The starting design was a 68-residue minibinder that lay against a glutathione transferase from the grass family, Poaceae, making contact through its second and third helices.

Target sequence: IGAFDSPFSHRAEVALRLKGVPYELILEELHNKSELLLTSNPVHKKVPCSKPFWLAMWTDGEAQKGFMKEIKENFALLEAQLEGKRFFGGDTIGLVDIAACGFAHWLTVCEEVSGVTLVTAKEFPRLCRWAKEYASDEKVRACLPDRAQMLAHFTANKEMFMAMAKSMLPK

Starting binder sequence: SLNRMVDRAAEYAYLNSKSLTEFYKIFHGRTEQILEDNGASPEEREDVSDHMHDVFMEYMSKIFHEQN

Predicted starting complex, target first:
């Protein structure tokens, strides 16, 4: 079973292990649950925030500051949703937790490689606690890629990631 | 739609590349050509940019597993 270097592959694998349903239905449900959790605030529509996260991680200067502000606004909304909850799904991992998985295991690798700090326990204590508990769950942990392999992969491709991020900026 | 053309550009880039960097170079270049050839509006370019990012993430995972 795969040690994947991408949250997208991890989401599919975990959802299949936990739900046992067709992949297409899993992706549709993950998208709907993610939107539902985050649409209690109109800003939540920006939370399939793979692009703002990527741009915050791999750009620099004033552009980076804008993307960091945008992604941190989304983190604040996620932080608020974790009040009184162990997981976004309540006492157990639900589909929304799986949809948010990139902010758990992958985030700290990206921060280490890029030198950018997005999430601290000072600013987002519940999200940091959530990330540790998600990554420590027995079923989830079996699907997580090896951290050292991820560090090597992201380090090897850092310059290309930065070039890609710059190409996505408005001209 | 432009996003369908982008999907085909990614498939082409994947079949004609041996590394993630090579994949990105081909994918990006063909996506820019699609946008130019179709006179894409600023809104369409933003939609394509979002889609291109999602597609890149899928192929990054695929290429990583093939090389490891």

On helix 2, the binder's Leu20 and Tyr24 rested against the target's Met160. On helix 3, His53, Phe56, Met57 and Met60 gathered around the target's Trp54, while Glu46 and Asp50 formed salt bridges with its Lys51, and Phe64 reached its Asp5 and His153. All structures and outcomes here were computed, not measured in experiments. Each round applied mutations to the best binder so far, called the incumbent.

Round 1 tried Tyr24→Phe/Asp50→Asn/Met60→Gln, and the predicted verdict was strongly stabilizing for binding. Gln60 gave up methionine's contact with the target's Trp54 but stayed against Phe161 and hydrogen-bonded to His153, suggesting that a polar tip suited this spot. Asn50 replaced the salt bridge to the target's Lys51 with a hydrogen bond, and Phe24 lost the bond to its Ser167. The binder's Phe64 also gained the target's Pro145 and Met150. No mutation could be credited alone, and all three were carried forward.

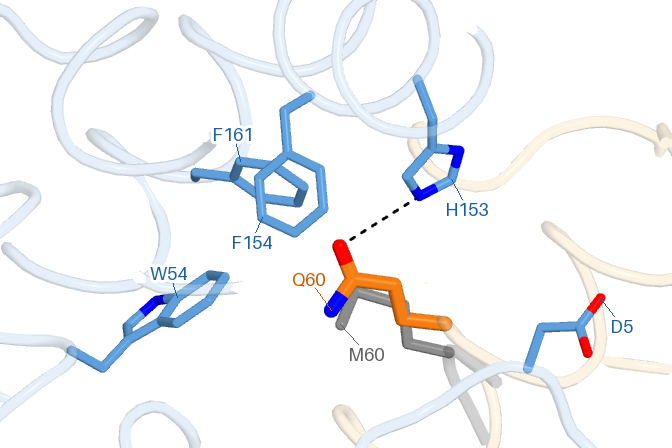
Met60→Gln, with the old side chain gray, the new one orange and the target's residues, including Trp54, His153 and Phe161, blue. Dashes in these pictures mark polar contacts in a single prediction; the text goes by what most predictions agree on, which may be fewer bonds.

Round 2 put Glu46→Tyr/Asp54→Phe/Gln60→Arg on the target, a probable large impairment. The variant could not be placed reliably. The incumbent's Glu46 had paired with the target's Lys51 and its Gln60 with His153, while its Asp54 had no steady partner. Losing the salt bridge or crowding the histidine with a long cation might have been responsible.

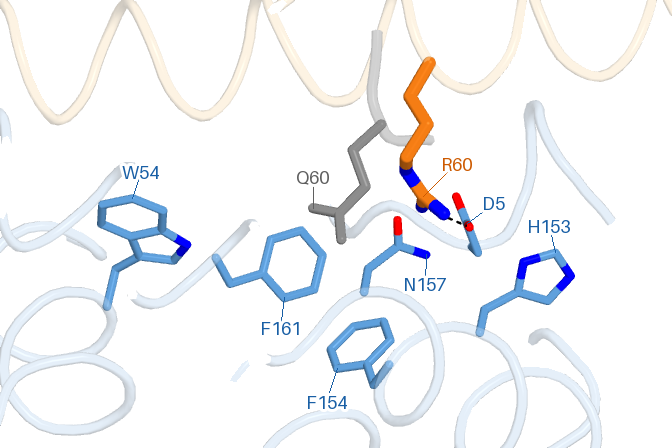
Gln60→Arg beside the target's Trp54, His153 and Phe161.

In round 3, what Leu20→Phe/Phe24→Leu/Glu58→Arg did to predicted binding was weaken it greatly. Phe20 traded the target's Met160 for His153, Leu24 added Phe161, and Arg58 touched Phe8 as glutamate had. The binder shifted, separating its Met57 from the target's Trp54 and its Phe64 from Pro145. Redistributing bulk along helix 2 may have unseated helix 3.

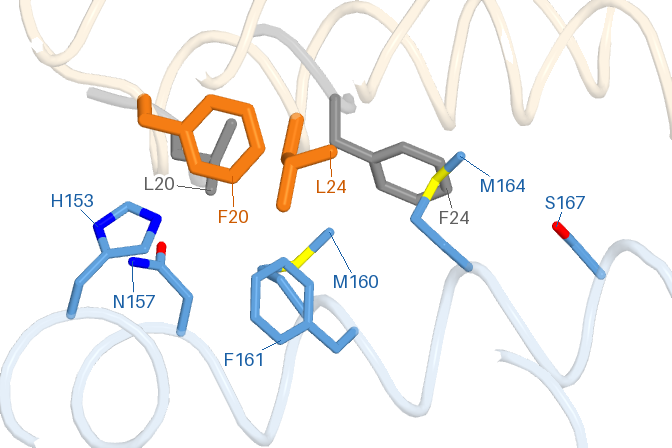
Leu20→Phe/Phe24→Leu near the target's His153, Met160, Phe161 and Met164.

Following Thr21→Val/Phe24→Tyr in round 4, the binder was expected to hold the target more tightly. Threonine had only grazed the target's Asn157 and Met160, whereas valine, similar in shape but nonpolar, settled against Met160. The restored Tyr24 kept its contacts with the target's Met160 and Met164 and regained the hydrogen bond to Ser167. Either could have helped, and both entered the incumbent.

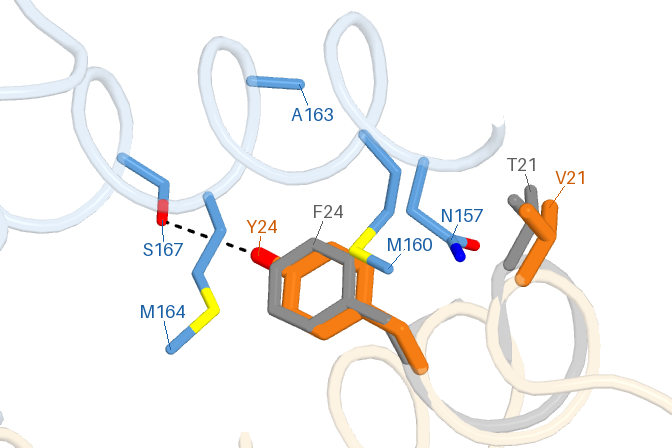
Thr21→Val/Phe24→Tyr facing the target's Met160, Met164 and Ser167.

Round 5's Tyr24→Met/Glu58→Tyr was predicted to be very unfavorable for binding. Met24 still met the target's Met160 and Met164 but lost the bond to Ser167, and position 58 had no steady partner before or after. The pose moved, costing Gln60 its packing against the target's His153 and Phe161. Since phenylalanine had served at position 24, losing the rigid ring seemed a likelier cause than losing the hydroxyl alone.

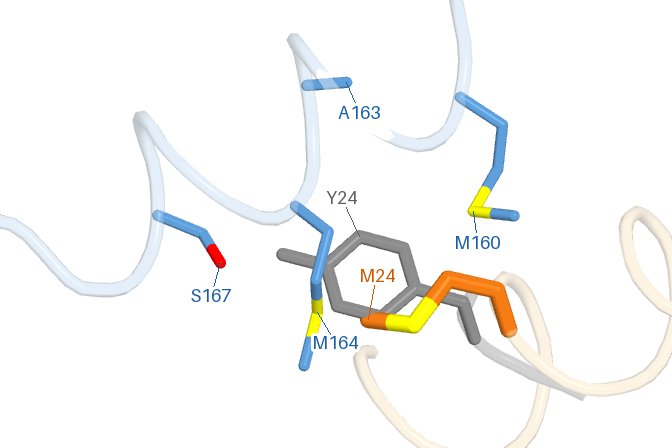
Tyr24→Met beside the target's Met160, Met164 and Ser167.

When Thr31→Val/His53→Phe/Gln60→Glu was made in round 6, predicted binding stayed about where it was. Phe53 lost histidine's hydrogen bond to the backbone of the target's Cys49 but lay against that residue and added Met164. Glu60 kept the bond to the target's His153 while losing the packing against it and Phe161. Position 31 stayed out of contact. A gain and a loss may have cancelled, and the incumbent was retained.

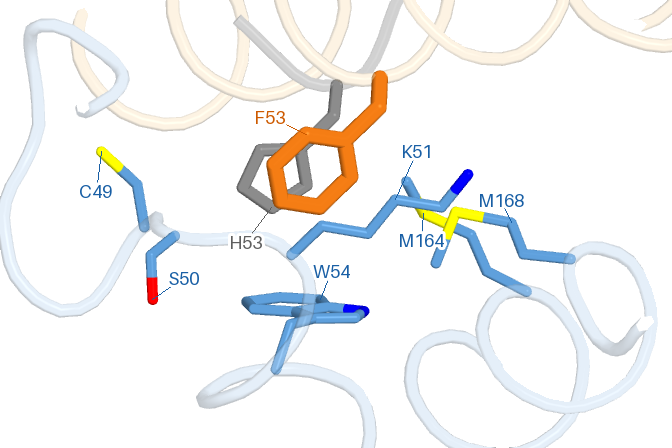
His53→Phe among the target's Cys49, Lys51, Trp54, Met164 and Met168.

For Leu20→Ile/Glu58→Tyr/Ser61→Glu in round 7, the computed verdict was strongly destabilizing. Ile20 lost the target's Asn157 and Phe161 and picked up His153. Tyr58 reached the target's Asp5, Ser6 and Pro7, while Glu61 exchanged a hydrogen bond to Ser9 for one to the backbone of Phe8. These new contacts came with a shifted pose that loosened Gln60's packing, apparently a poor trade.

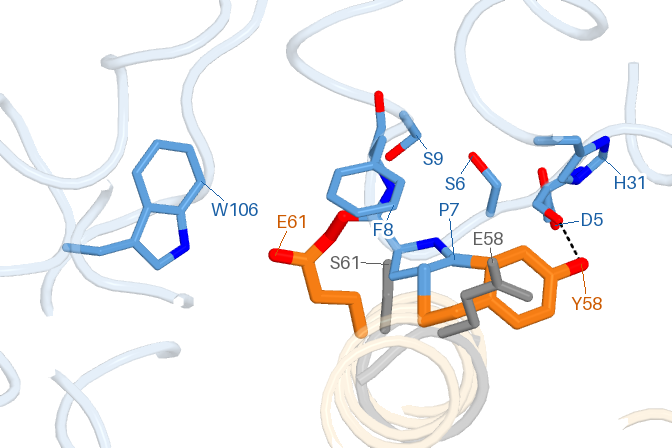
Glu58→Tyr/Ser61→Glu near the target's Asp5, Ser6, Pro7, Phe8 and Ser9.

Round 8 brought Leu20→Ile/Phe56→Leu/Phe64→Tyr, a probable severe impairment. No trustworthy pose emerged. In the incumbent, Phe56 spanned the target's Trp54, Met160, Phe161 and Met164, and Phe64 sat by its Pro145 and Met150. Leucine might have underfilled the first site and a hydroxyl disturbed the second, with Ile20 a further suspect.

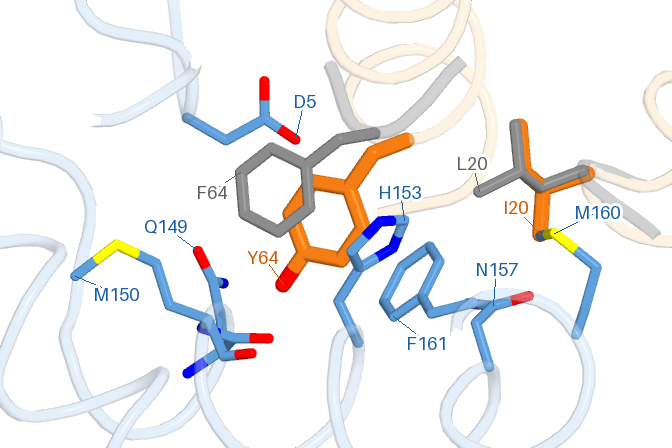
Leu20→Ile/Phe64→Tyr, laid onto the incumbent's pose, near the target's Met150, His153, Met160 and Phe161.

The modelled effect of Phe56→Val/Met57→Arg in round 9 was to weaken binding sharply, and the binder's position became uncertain. Both original side chains had touched the target's Trp54. Valine offered much less surface than phenylalanine and arginine brought a charge, so the pair plausibly spoiled the nonpolar cover over that tryptophan.

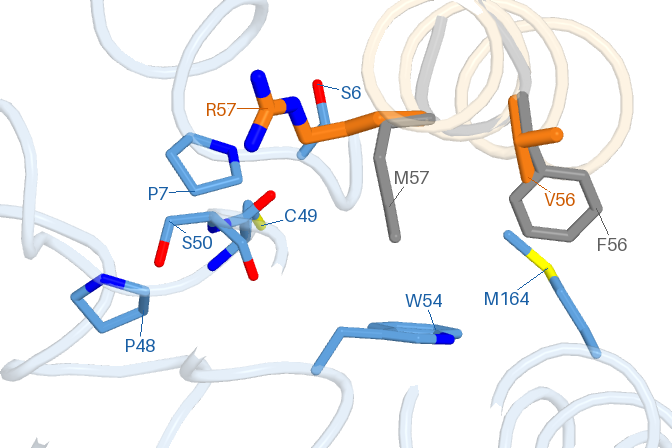
Phe56→Val/Met57→Arg, laid onto the incumbent's pose, near the target's Cys49, Trp54 and Met164.

After Leu20→Phe/Phe64→Trp/Asn68→Tyr in round 10, the binder was predicted to hold far less tightly. There was no dependable complex to inspect. Leu20 had fitted against the target's Asn157, Met160 and Phe161, and both Phe64 and Asn68 had touched its Gln149. Every replacement was larger, so crowding was a reasonable guess.

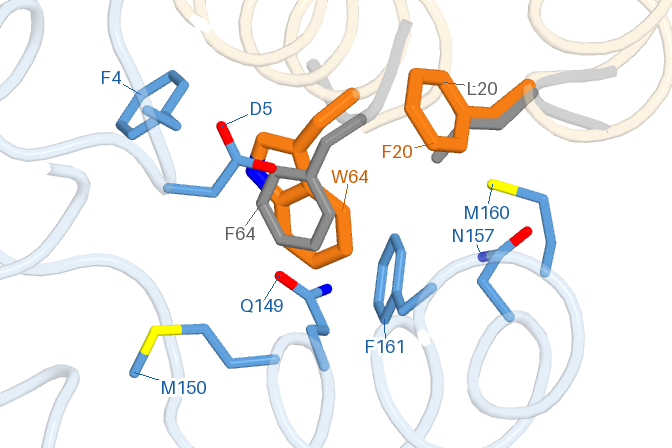
Leu20→Phe/Phe64→Trp, laid onto the incumbent's pose, near the target's Gln149, Met150, Met160 and Phe161.

In round 11, Glu58→Arg/Phe64→Leu was computed to be highly unfavorable. Position 58 again made no steady contact. Leu64 kept the target's Asp5 and His153 and gained Phe4, but no longer reached Pro145, Gln149 or Met150. Farther away, the binder's His53 lost the target's Ser50 and Lys51. The ring at position 64 appeared to anchor this end of the helix, although the charge reversal could also have mattered.

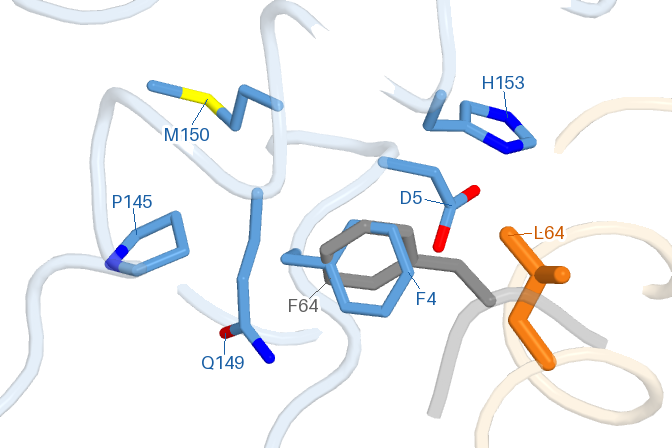
Phe64→Leu among the target's Phe4, Asp5, Pro145, Gln149, Met150 and His153.

With Leu20→Tyr/Met57→Leu in round 12, predicted binding went down steeply, and the variant found no convincing placement. Tyrosine may have fitted poorly in leucine's place beside the target's Met160 and Phe161. Leu57, branched and shorter than methionine, may also have struggled to reach the target's Trp54.

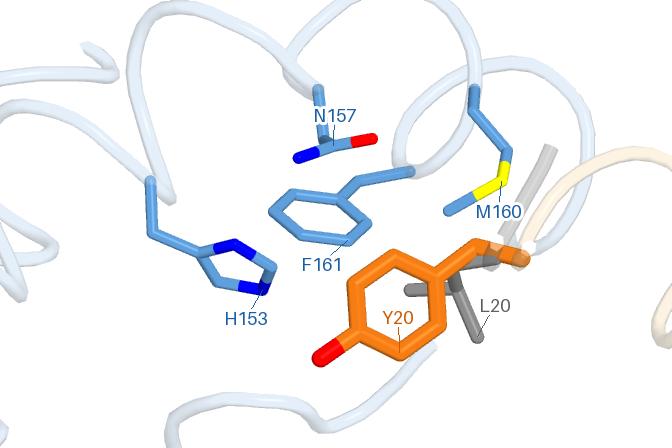
Leu20→Tyr beside the target's Asn157, Met160 and Phe161.

Round 13 tested Phe56→Leu/Phe64→Leu/Asn68→Ser, and the modelled verdict was heavily destabilizing. The pose was left unresolved. The binder had lost the ring by the target's Trp54 and Phe161 and the ring by its Pro145 and Met150, and the residue touching its Gln149 was shortened. Nonpolar character alone was seemingly no substitute for the rings' size and shape.

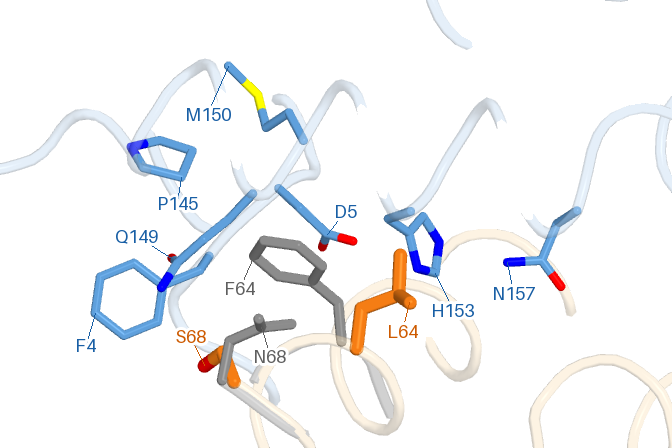
Phe64→Leu/Asn68→Ser, laid onto the incumbent's pose, near the target's Pro145, Gln149, Met150 and His153.

Round 14's Leu20→Ile/Glu58→Tyr/Gln60→Glu was a probable major impairment, with no reliable bound arrangement. Glu60 had been tolerated in round 6, albeit with different companions. Suspicion therefore fell more on Ile20, whose branching could alter the fit against the target's Phe161, and on Tyr58, a pairing shared with round 7.

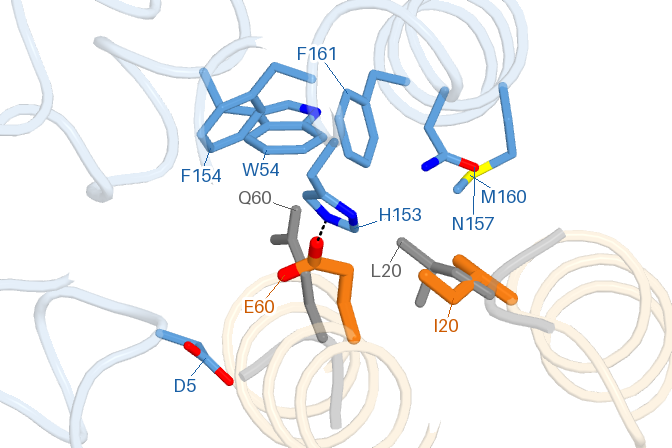
Leu20→Ile/Gln60→Glu near the target's His153, Asn157, Met160 and Phe161.

What Leu20→Val/Ser49→Trp/Asn50→Gln did in round 15 was greatly reduce predicted binding. The model gave no clear pose. The binder's Ser49 and Asn50 had both hydrogen-bonded to the target's Lys51, and a bulky ring and a longer amide may have disrupted that arrangement. Val20 also had less reach than leucine toward the target's Phe161.

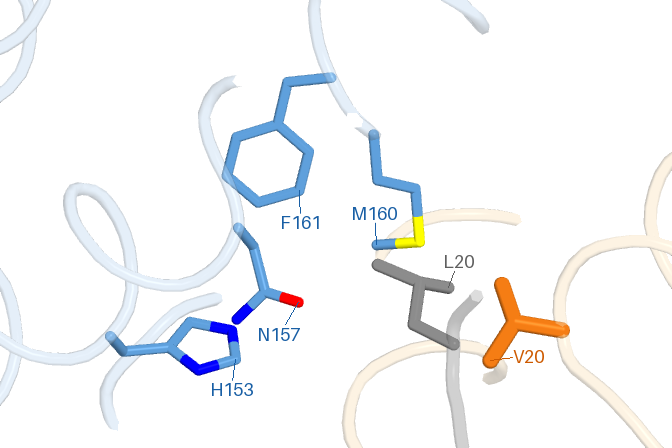
Leu20→Val beside the target's Asn157, Met160 and Phe161.

Following Leu20→Phe/Phe56→His/Met57→Ala in round 16, much looser binding was expected, and the binder could not be located with any certainty. Histidine put a smaller, polar ring into the target's nonpolar patch around Phe161, while alanine removed most of the side chain that had met its Trp54. Either change could have hurt, as could the bulkier Phe20.

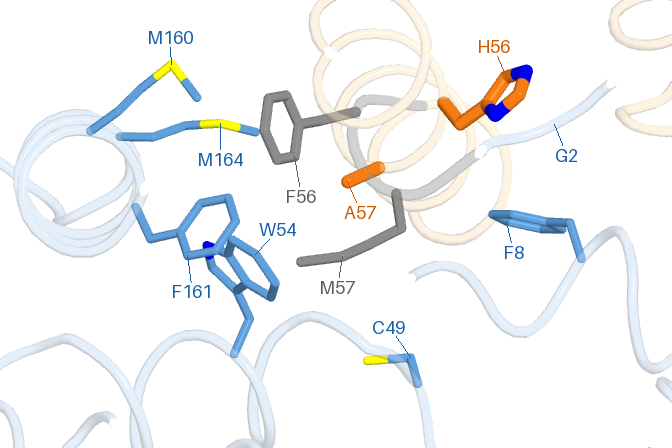
Phe56→His/Met57→Ala near the target's Trp54, Met160, Phe161 and Met164.

In round 17, Glu46→Asp/His53→Phe/His65→Val was predicted to be favorable for binding. Phe53 again exchanged the backbone hydrogen bond for packing against the target's Cys49, keeping Ser50, Lys51, Trp54 and Met168. Val65 touched the target's Lys45, where histidine had lacked a steady partner. Position 46 had no stable contact before or after, and the binder's Ser49 lost its bond to Lys51. Added nonpolar contact may explain the gain, but Phe53 had also appeared in neutral round 6 and could not be credited alone. All three were carried forward.

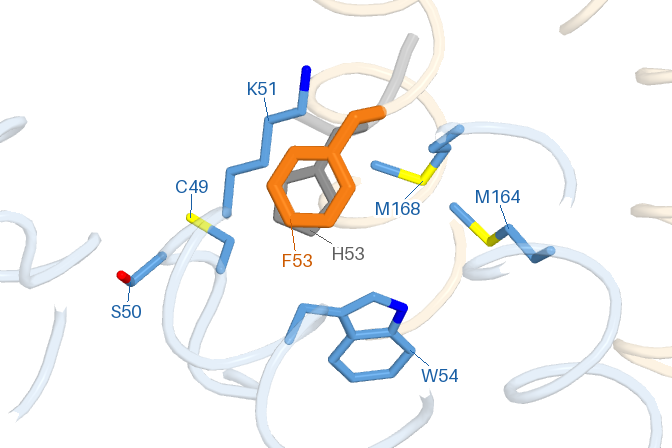
His53→Phe against the target's Cys49, Ser50, Lys51, Trp54 and Met168.

When Phe53→Trp/Glu58→Asp/Phe64→Leu was made in round 18, computed binding fell a long way and no credible pose remained. Tryptophan may have been too large for the site by the target's Trp54 and Met168, while Glu58 had only brushed its Lys46. Leu64 removed a ring that now also touched the target's Trp106, and it had featured in earlier losses.

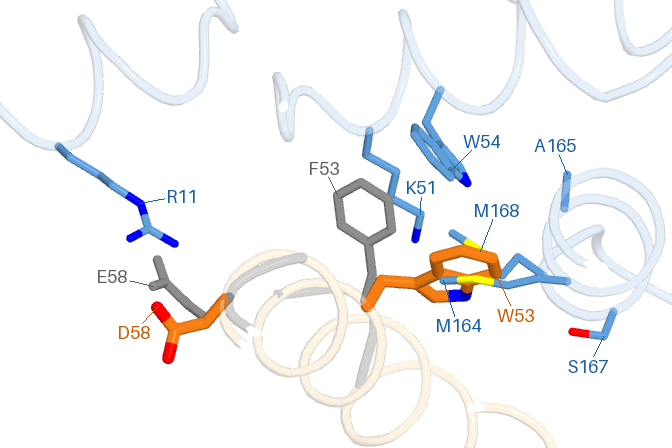
Phe53→Trp/Glu58→Asp, laid onto the incumbent's pose, near the target's Lys51, Trp54, Met164 and Met168.

The best design overall was the round 17 incumbent, which had a confidently modelled interface and was predicted to bind far better than the start. It carried Thr21→Val/Glu46→Asp/Asp50→Asn/His53→Phe/Met60→Gln/His65→Val, with Tyr24 restored.

Final binder sequence: SLNRMVDRAAEYAYLNSKSLVEFYKIFHGRTEQILEDNGASPEERDDVSNHMFDVFMEYQSKIFVEQN

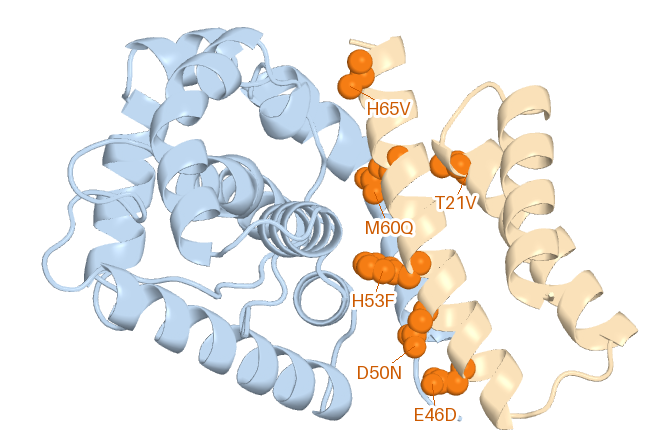
The whole final complex, with the target pale blue, the binder pale orange and the side chains that differ from the start shown as orange spheres.

The predictions favored a binder that covered the target's Trp54, Met160, Phe161 and Met164 with closely fitted nonpolar side chains. That meant phenylalanine at binder position 56, methionine at 57, leucine at 20, valine at 21 and an aromatic ring at 24. Phenylalanine or histidine served at 53, with phenylalanine in the best design. Another phenylalanine, at 64, held the end of helix 3 against the target's Trp106, Pro145 and Met150, while Val65 met its Lys45. Around this core, the favored designs used neutral polar residues: Asn50 for the target's Lys51, Gln60 for its His153 and Ser61 for the backbone of its Val47.

The predictions argued against resizing or reshaping Leu20, Phe56, Met57 or Phe64, and against chasing new contacts at the cost of the pose. Every variant that replaced the binder's Glu58 also fared badly, which its sparse contacts did not explain. Because mutations always came in groups, these preferences remained inferences from combinations.